The target is a CRAL/TRIO N-terminal domain-containing protein from Muscinae.

Target sequence: MVEIKPLDSTLQKIATEELNEVPSRIAEDLESFKLWIEQQPHLKARTDDQFLIQFLRGCKYSMERAKVKIDLYYTLKTKFPQMFGVYDVDDRQLRRMCRLGCFLPLPQPLNDNGCRLIVGHFNYSPNDFTLEEIIHPGIAISELMFIDDPYACVSGIMSIIDMSKVTMAHLLQASPLFLKTTVITAFTR

Starting binder, the first parent: QNILIIDKDRGGSFPLAIVESLTILMKYFLKKNKKKKGDDKKKEDTAALKAILDYVLKLMKEYQKQ

Predicted complex (target, then binder):
């Protein structure tokens, strides 16, 4: 039995027409993905159906691209935990980040096409925060949304980012590791 | 100057539009700072930003063929 959140008719149409999802094949595709993961000794991945289906949907059911994407997902958590790792901060830091509001998910999806929104801005001082500290909660939120929110999983997350406050000091926070991961993820399909 | 990046993602990727917008901003600040002479800190920052831009452009060229 496949254990995933049901899609309403609007989202199912998108999954079928844009993502190549065939409901009668989901169980077979998930099983194939799990078997491949079991054959990768370096890859200690979650294998629950709701977690795995985001990779199938995000890659339009290309199994080869899904394999690359899940491998990259865990590689980034190993190589860059300050941005991709578990977001575990104390209450004081959490309140600071919430008040700052650099990356905020909006409560409603966009129109009938159902895309979820994250609004972002660089309204922070580089003297007060590292780039990783600012981006990490945004990545953590998006990871939760891809699991918990069918609109994010199927229609995607749209990020609207206001760059008007970016200064040279902000750009200089970009480490070689940040730059490399940004380019790799932009070009990995 | 208000620069707005709008991008859609279905897998936690950094989209190409973000990378391209970063290079545009880096070029903007490099051009802006060519006119300013003077202090060693600004000269160092400009050189560091140039190195960052060169590295990003090199990475994009290497990965475009995949």
């Amino acid at each position: 039995m496949v254990e995933i959140k049901p899609l309403d008719s609007t989202l199912q149409k998108i999954a079928t027409e844009e993502l190549n999802e065939v409901p009668s094949r989901i169980a077979e595709d998930l099983e194939s993905f799990k078997l491949w993961i079991e054959q990768q000794p370096h890859l200690k991945a979650r294998t629950d159906d709701q977690f795995l289906i985001q990779f199938l949907r995000g890659c339009k059911y290309s199994m080869e691209r899904a394999k690359v994407k899940i491998d990259l997902y865990y590689t980034l958590k190993t190589k860059f935990p300050q941005m991709f790792g578990v977001y575990d901060v104390d209450d004081r830091q959490l309140r600071r980040m919430c008040r700052l509001g650099c990356f905020l998910p909006l409560p409603q999806p966009l129109n009938d096409n159902g895309c979820r929104l994250i609004v972002g801005h660089f309204n922070y001082s580089p003297n007060d925060f590292t780039l990783e500290e600012i981006i990490h909660p945004g990545i953590a939120i998006s990871e939760l949304m891809f699991i918990d929110d069918p609109y994010a999983c199927v229609s995607g997350i749209m990020s609207i980012i206001d760059m008007s406050k970016v200064t040279m000091a902000h750009l200089l926070q970009a480490s070689p590791l940040f730059l490399k991961t940004t380019v790799i993820t932009a070009f990995t399909r | 100057q208000n620069i707005l990046i709008i991008d859609k993602d279905r897998g936690g990727s950094f989209p190409l539009a973000i990378v391209e917008s970063l290079t545009i901003l880096m070029k903007y600040f490099l051009k802006k700072n060519k006119k300013k002479k003077g202090d060693d800190k600004k000269k160092e920052d400009t050189a560091a930003l140039k190195a960052i831009l060169d590295y990003v452009l090199k990475l994009m060229k290497e990965y475009q063929k995949q």

Every structure here, and every judgment of whether an edit strengthens, weakens or preserves binding, is computed rather than measured.

Design 1. Introduced into the parent, Asp7Glu + Phe29Leu produces a predicted loss in binding. Phe29, on binder helix 1, lies against target Thr167, Met168 and Leu171, whereas leucine only grazes Leu171. On the binder strand, Glu7 makes a backbone hydrogen bond to target Ser159. Losing the broad aromatic face may outweigh that gain, though the edits are not tested separately. The parent stays.

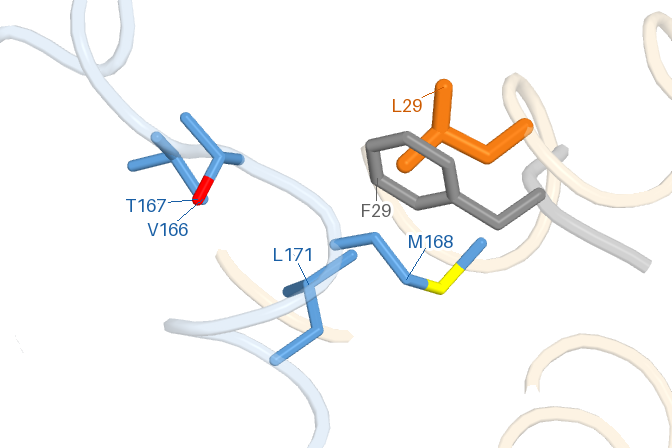
Phe29Leu beside target Thr167, Met168 and Leu171, with the old side chain gray, the new one orange and target residues blue. Throughout, dashed lines are the polar contacts of just the one model drawn; the description keeps to bonds found in a majority of the models.

Design 2. Our model estimates that Leu59Ala + Gln64Arg greatly diminishes binding. On the parent's helix 2, Leu59 meets target Leu179, Lys180 and Val183, and Gln64 rests on target Phe187. The edited binder cannot be placed reliably. Removing nonpolar bulk or adding a charge beside this greasy surface could be responsible, and neither edit is kept.

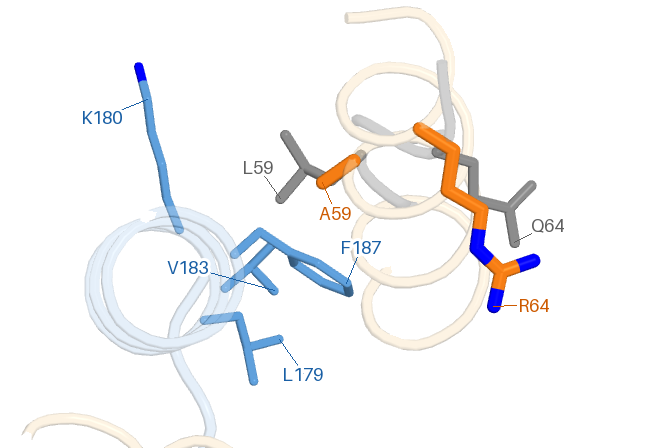
Leu59Ala + Gln64Arg with target Leu179, Lys180, Val183 and Phe187.

Design 3. With Phe14Tyr + Leu25Ile, the binder is predicted to hold the target less firmly. In the binder loop, Tyr14 retains target Thr185, adds Tyr73 and Ile139, and hydrogen bonds to Glu143. On helix 1, Ile25 keeps target Met163 but trades Val166 for Phe122 and Leu171. These richer contacts do not explain the loss, and both edits are dropped.

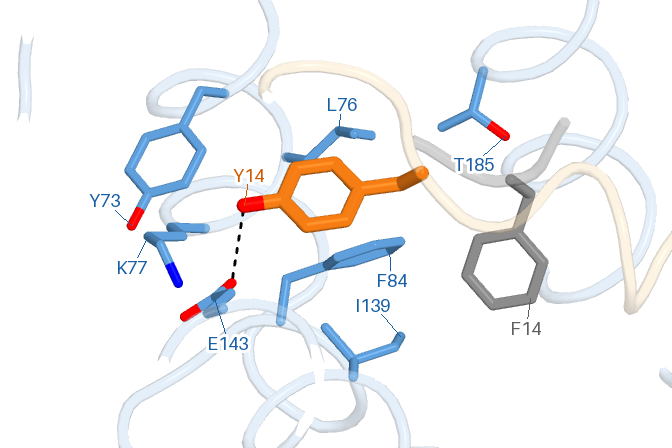
Phe14Tyr near target Tyr73, Ile139, Glu143 and Thr185, with the old binder overlaid on the new pose.

Design 4. In the parent, Pro15Gln + Ile52Val produces a computed loss in binding. Loop residue Pro15 only skims target Ala186, while glutamine lies against Thr182, Thr185 and Ala186. On helix 2, Val52 gives up isoleucine's contact with target Leu172 and hardly reaches Ala174 and Leu179. The shorter side chain may underfill this patch, but either edit could carry the cost. The parent stands.

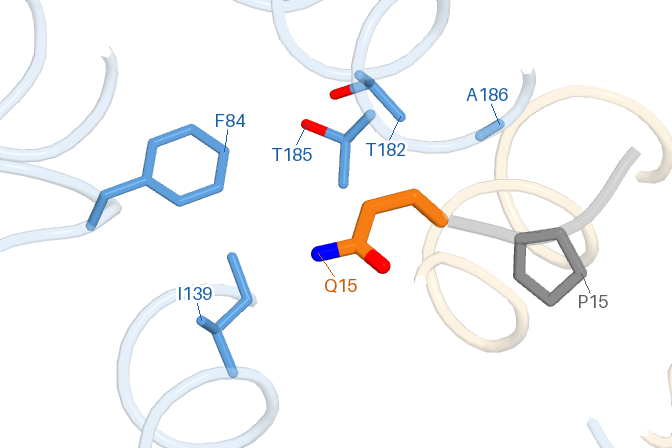
Pro15Gln near target Thr182, Thr185 and Ala186, with the old binder overlaid on the new pose.

Design 5. Our model estimates that Ile5Met + Phe29Leu sharply diminishes binding. In the parent, strand residue Ile5 brushes target Ser159, and Phe29 covers target Thr167, Met168 and Leu171. No dependable complex emerges after the edits. Design 1 retains a pose with Phe29Leu, which casts some suspicion on replacing the strand-favoring isoleucine, without isolating that edit. Both are discarded.

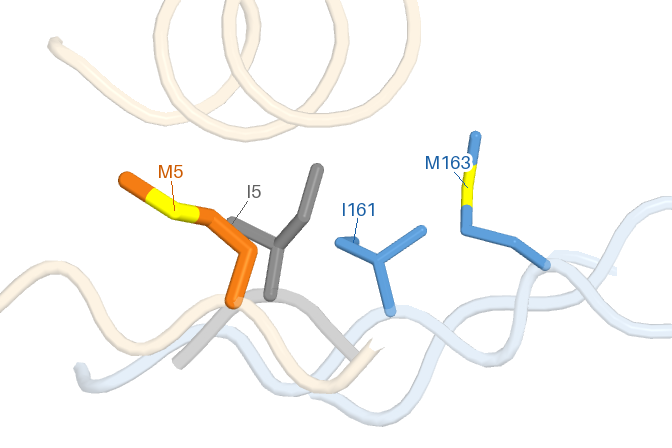
Ile5Met with target Ile161 and Met163.

Design 6. With Asp7Val, the binder is expected to hold the target about as firmly. Asp7 has only glancing contact with target Ile157 and Met158, while Val7 pairs its backbone with that of target Ser159. Valine suits a strand, but this hydrogen bond needs no particular side chain, and Glu7 also makes it. That may be why valine offers no clear advantage. The parent keeps Asp7.

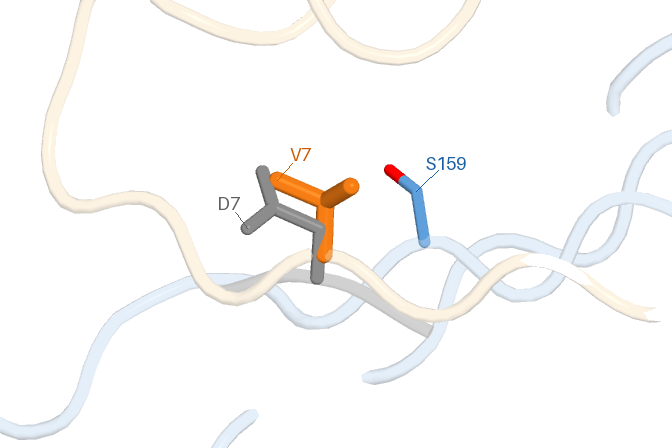
Asp7Val beside target Ser159.

Design 7. Introduced into the parent, Asp9Ser + Pro15Ala produces essentially no net change in predicted binding. Strand position 9 keeps its backbone hydrogen bond to target Ile157, and Ala15 settles against target Thr185 and Ala186, where proline only brushes the latter. Small side chains seem tolerated at both sites, but the pair is not carried forward.

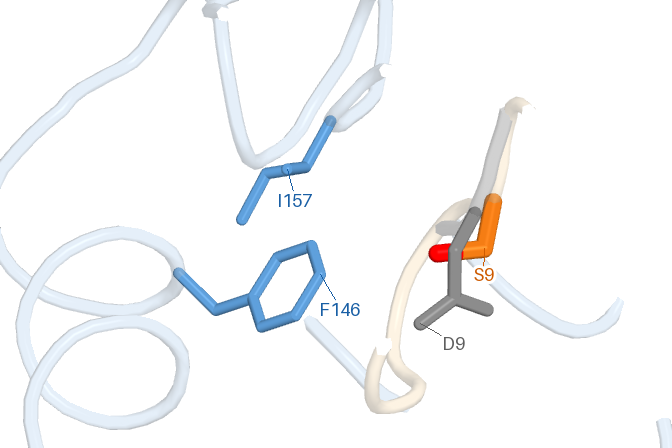
Asp9Ser with target Phe146 and Ile157.

Design 8. Our model estimates that Met26Phe + Ala48Ser severely diminishes binding. Met26 on helix 1 and Ala48 on helix 2 lightly touch target Leu171 and Leu172, respectively. The new design has no trustworthy pose to inspect. A rigid ring or a polar hydroxyl might upset the packing of the binder's own helices. The parent is unchanged.

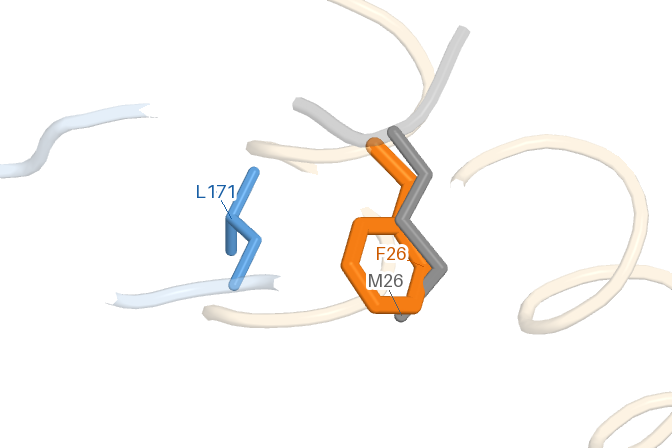
Met26Phe beside target Leu171.

Design 9. With Leu59Met, the modelled binder holds the target less firmly. From helix 2, leucine spans target Leu179, Lys180 and Val183, while methionine retains only Val183. Both are hydrophobic, so this single edit suggests that shape matters, with branched leucine fitting the target helix better than a flexible, unbranched chain. Leu59 stays.

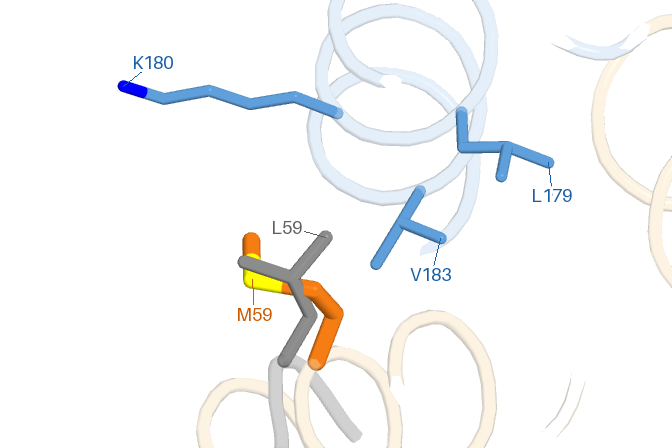
Leu59Met with target Leu179, Lys180 and Val183.

Design 10. Placed in the parent, Met26Asn produces a large predicted loss in binding. Methionine's faint contact with target Leu171 hardly accounts for this, and the variant cannot be positioned with confidence. Asparagine is short, polar and a poor helix former. Taken with design 8, the result suggests that a flexible nonpolar chain here supports the binder's fold. Met26 is retained.

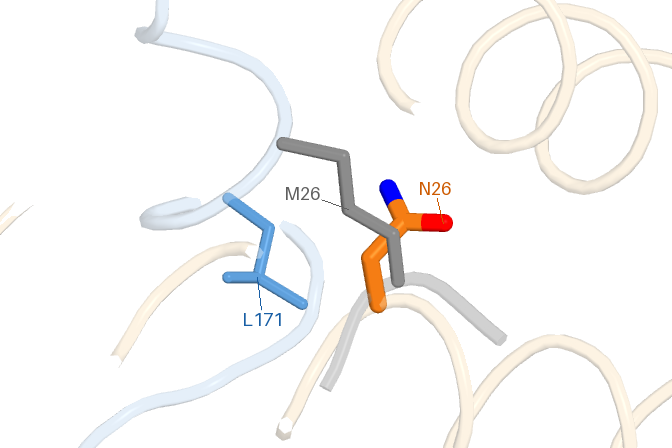
Met26Asn beside target Leu171.

Design 11. Our model estimates that Ile18Leu boosts binding. On helix 1, Ile18 scarcely reaches target Ile161, whereas Leu18 sits against target Met163. Elsewhere, binder Leu4 gains target Asp162 and binder Phe14 gains target Met83. Moving the branch one carbon outward probably improves the nonpolar fit, and leucine also suits a helix better. This design becomes the parent.

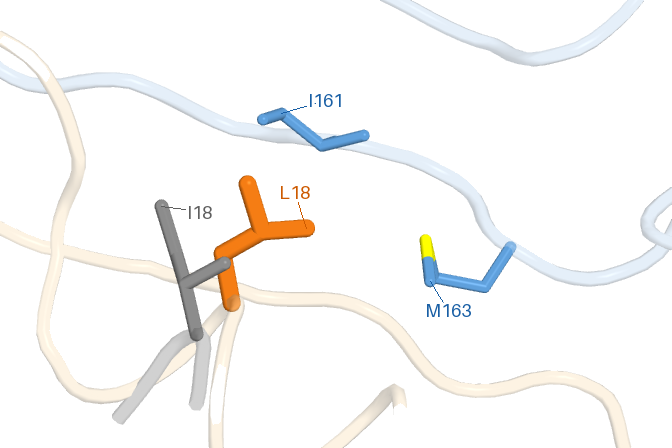
Ile18Leu with target Ile161 and Met163.

Design 12. With Ile3Leu + Asn33Ile, the binder is predicted to grip the target less firmly. Ile3, just before the binder strand, both touches target Met163 and hydrogen bonds to its backbone. Leu3 keeps the contact but loses the bond. On helix 1, Ile33 meets target Met168 more fully than asparagine does. Fraying at the strand's end may outweigh that added contact. Neither edit is adopted.

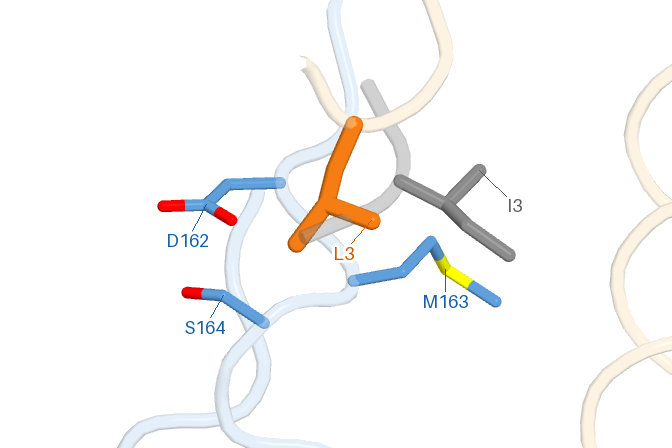
Ile3Leu with target Asp162, Met163 and Ser164.

Design 13. Introduced into the parent, Asp9His + Tyr55Glu produces a computed loss in binding. His9 preserves the backbone pairing with target Ile157 and adds packing against Phe146 and Ile157. On helix 2, Tyr55 covers target Pro176 and Leu179, while glutamate finds no lasting partner. Binder Ser13 and Phe14 also lose contacts. A charge probably suits that nonpolar patch poorly, although histidine may share the blame. The parent stays.

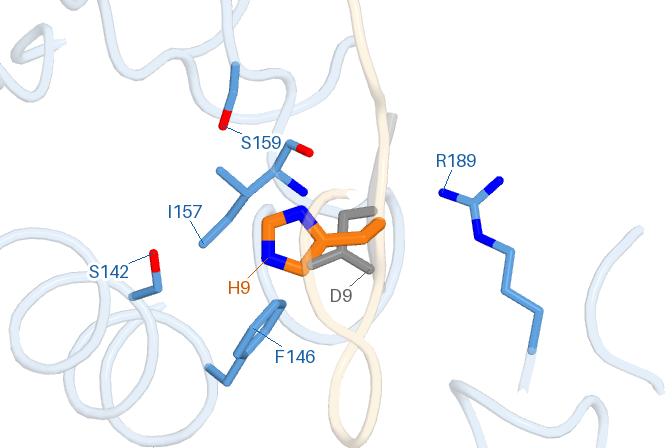
Asp9His near target Phe146, Ile157, Ser159 and Arg189.

Design 14. Our model estimates that Leu25Glu leaves binding about unchanged. This helix 1 position keeps target Met163 and exchanges Val166 for Leu171, while other binder residues both gain and lose contacts. Glutamate's methylene groups may supply enough packing while its charge stays exposed to water. The parent keeps Leu25.

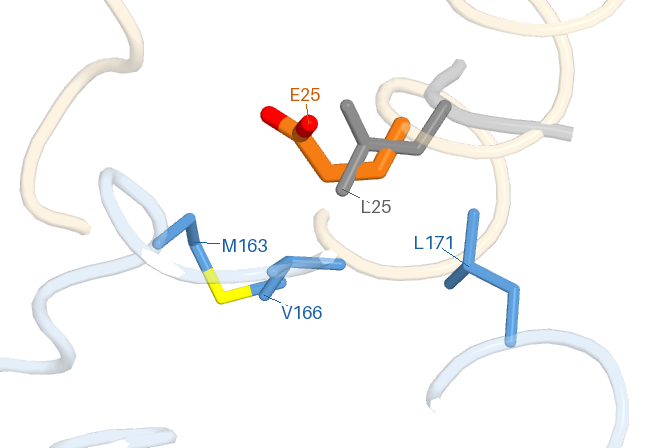
Leu25Glu with target Met163, Val166 and Leu171.

Design 15. With Lys8Tyr, the binder is expected to hold the target less firmly. Strand residue Lys8 lies against target Cys115 and hydrogen bonds to the backbone of target Ser155. Tyrosine loses both interactions and merely grazes target Ile157. A slender, flexible donor seems to reach where a stiff ring cannot. Lys8 remains.

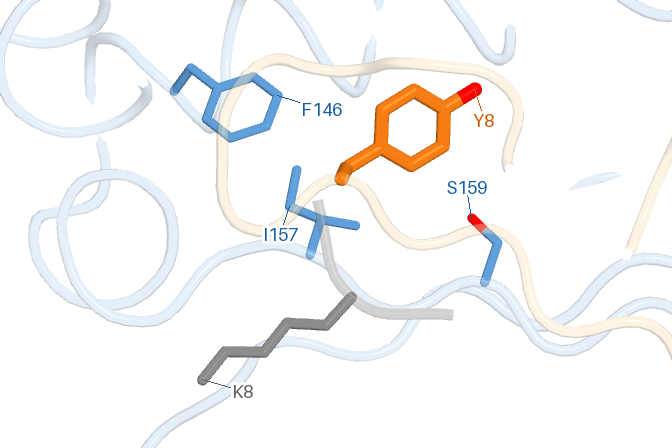
Lys8Tyr near target Phe146, Ile157 and Ser159, with the old binder overlaid on the new pose.

Design 16. Added to the parent, Asp9Ser + Ile52Leu produces a predicted gain in binding. Ser9 maintains the backbone bond to target Ile157. On helix 2, Leu52 keeps target Leu172 and Leu179 and extends to Pro176. Target Leu179 also gains binder Met26 while losing binder Leu59. Leucine's reach is a plausible cause, since Asp9Ser belongs to a neutral pair in design 7, but neither edit is tested alone. Both pass into the new parent.

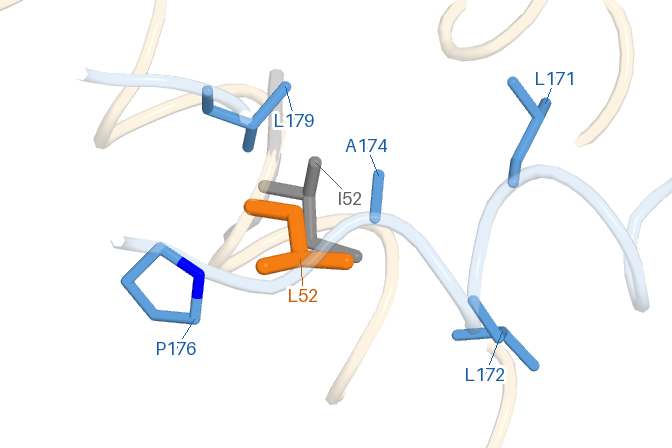
Ile52Leu with target Leu172, Pro176 and Leu179.

Design 17. Our model estimates that Phe14Val + Met60Tyr greatly diminishes binding. In the binder loop, Val14 keeps target Thr182 and adds Phe178, but loses the backbone hydrogen bond to Thr185. On helix 2, Tyr60 presses against target Val183 and Phe187, which methionine only skims. Binder Asp7 and Lys8 lose their salt bridge and hydrogen bond to target Arg189, and binder Val19 leaves target Val183. Either edit may shift the binder enough to disrupt this network, and both are dropped.

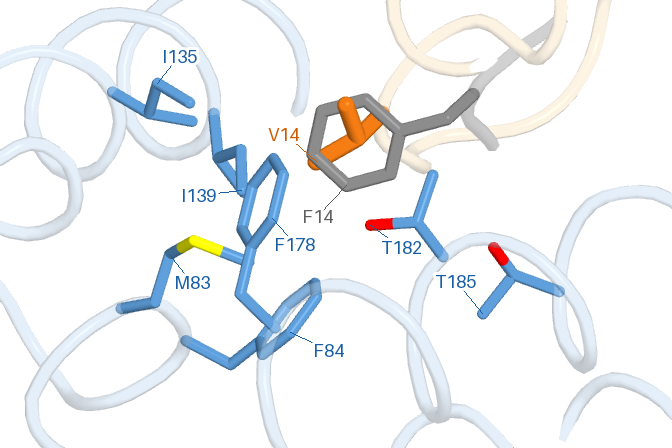
Phe14Val near target Phe178, Thr182 and Thr185.

The best design overall is design 16, which carries Asp9Ser + Ile18Leu + Ile52Leu. It is predicted to bind far better than the starting binder, and its interface is modelled with confidence.

Final sequence: QNILIIDKSRGGSFPLALVESLTILMKYFLKKNKKKKGDDKKKEDTAALKALLDYVLKLMKEYQKQ

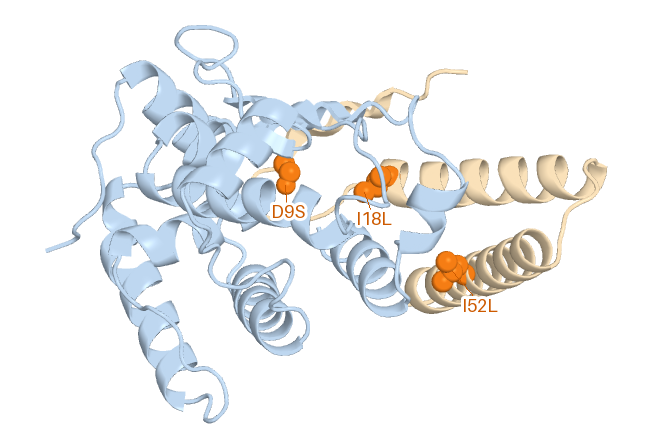
The whole final complex, with the target pale blue, the binder pale orange and side chains that differ from the start as orange spheres.

The predictions favor a binder that pairs a strand with the target's strand and lays two helices over the neighboring hydrophobic surface. Binder Ile3, Ile5, Asp7 and Ser9 make backbone hydrogen bonds to target Met163, Ile161, Ser159 and Ile157, respectively, with some side-chain freedom at positions 7 and 9. Around this pairing, binder Arg10 forms a salt bridge with target Glu18, binder Asp7, Lys8 and Ser13 engage target Arg189, and the backbone of binder Phe14 bonds to target Thr185.

On the helices, the predictions favor nonpolar side chains of the proper shape. Single edits support leucine at binder position 18, against target Met163, leucine at 59, against target Lys180 and Val183, and methionine at 26, beside target Leu171 and Leu179. Paired edits point more tentatively to leucine at binder position 52 and aromatic rings at 14, 29 and 55. Binder Leu16, Val19, Leu49 and Tyr63 extend the hydrophobic face but are untested.

The predictions argue against asparagine at binder position 26, methionine at 59 and tyrosine at 8, and suggest avoiding edits that loosen the strand pairing or the bonds to target Arg189. Charge is tolerated at binder position 25, but added contacts alone are no assurance of better predicted binding.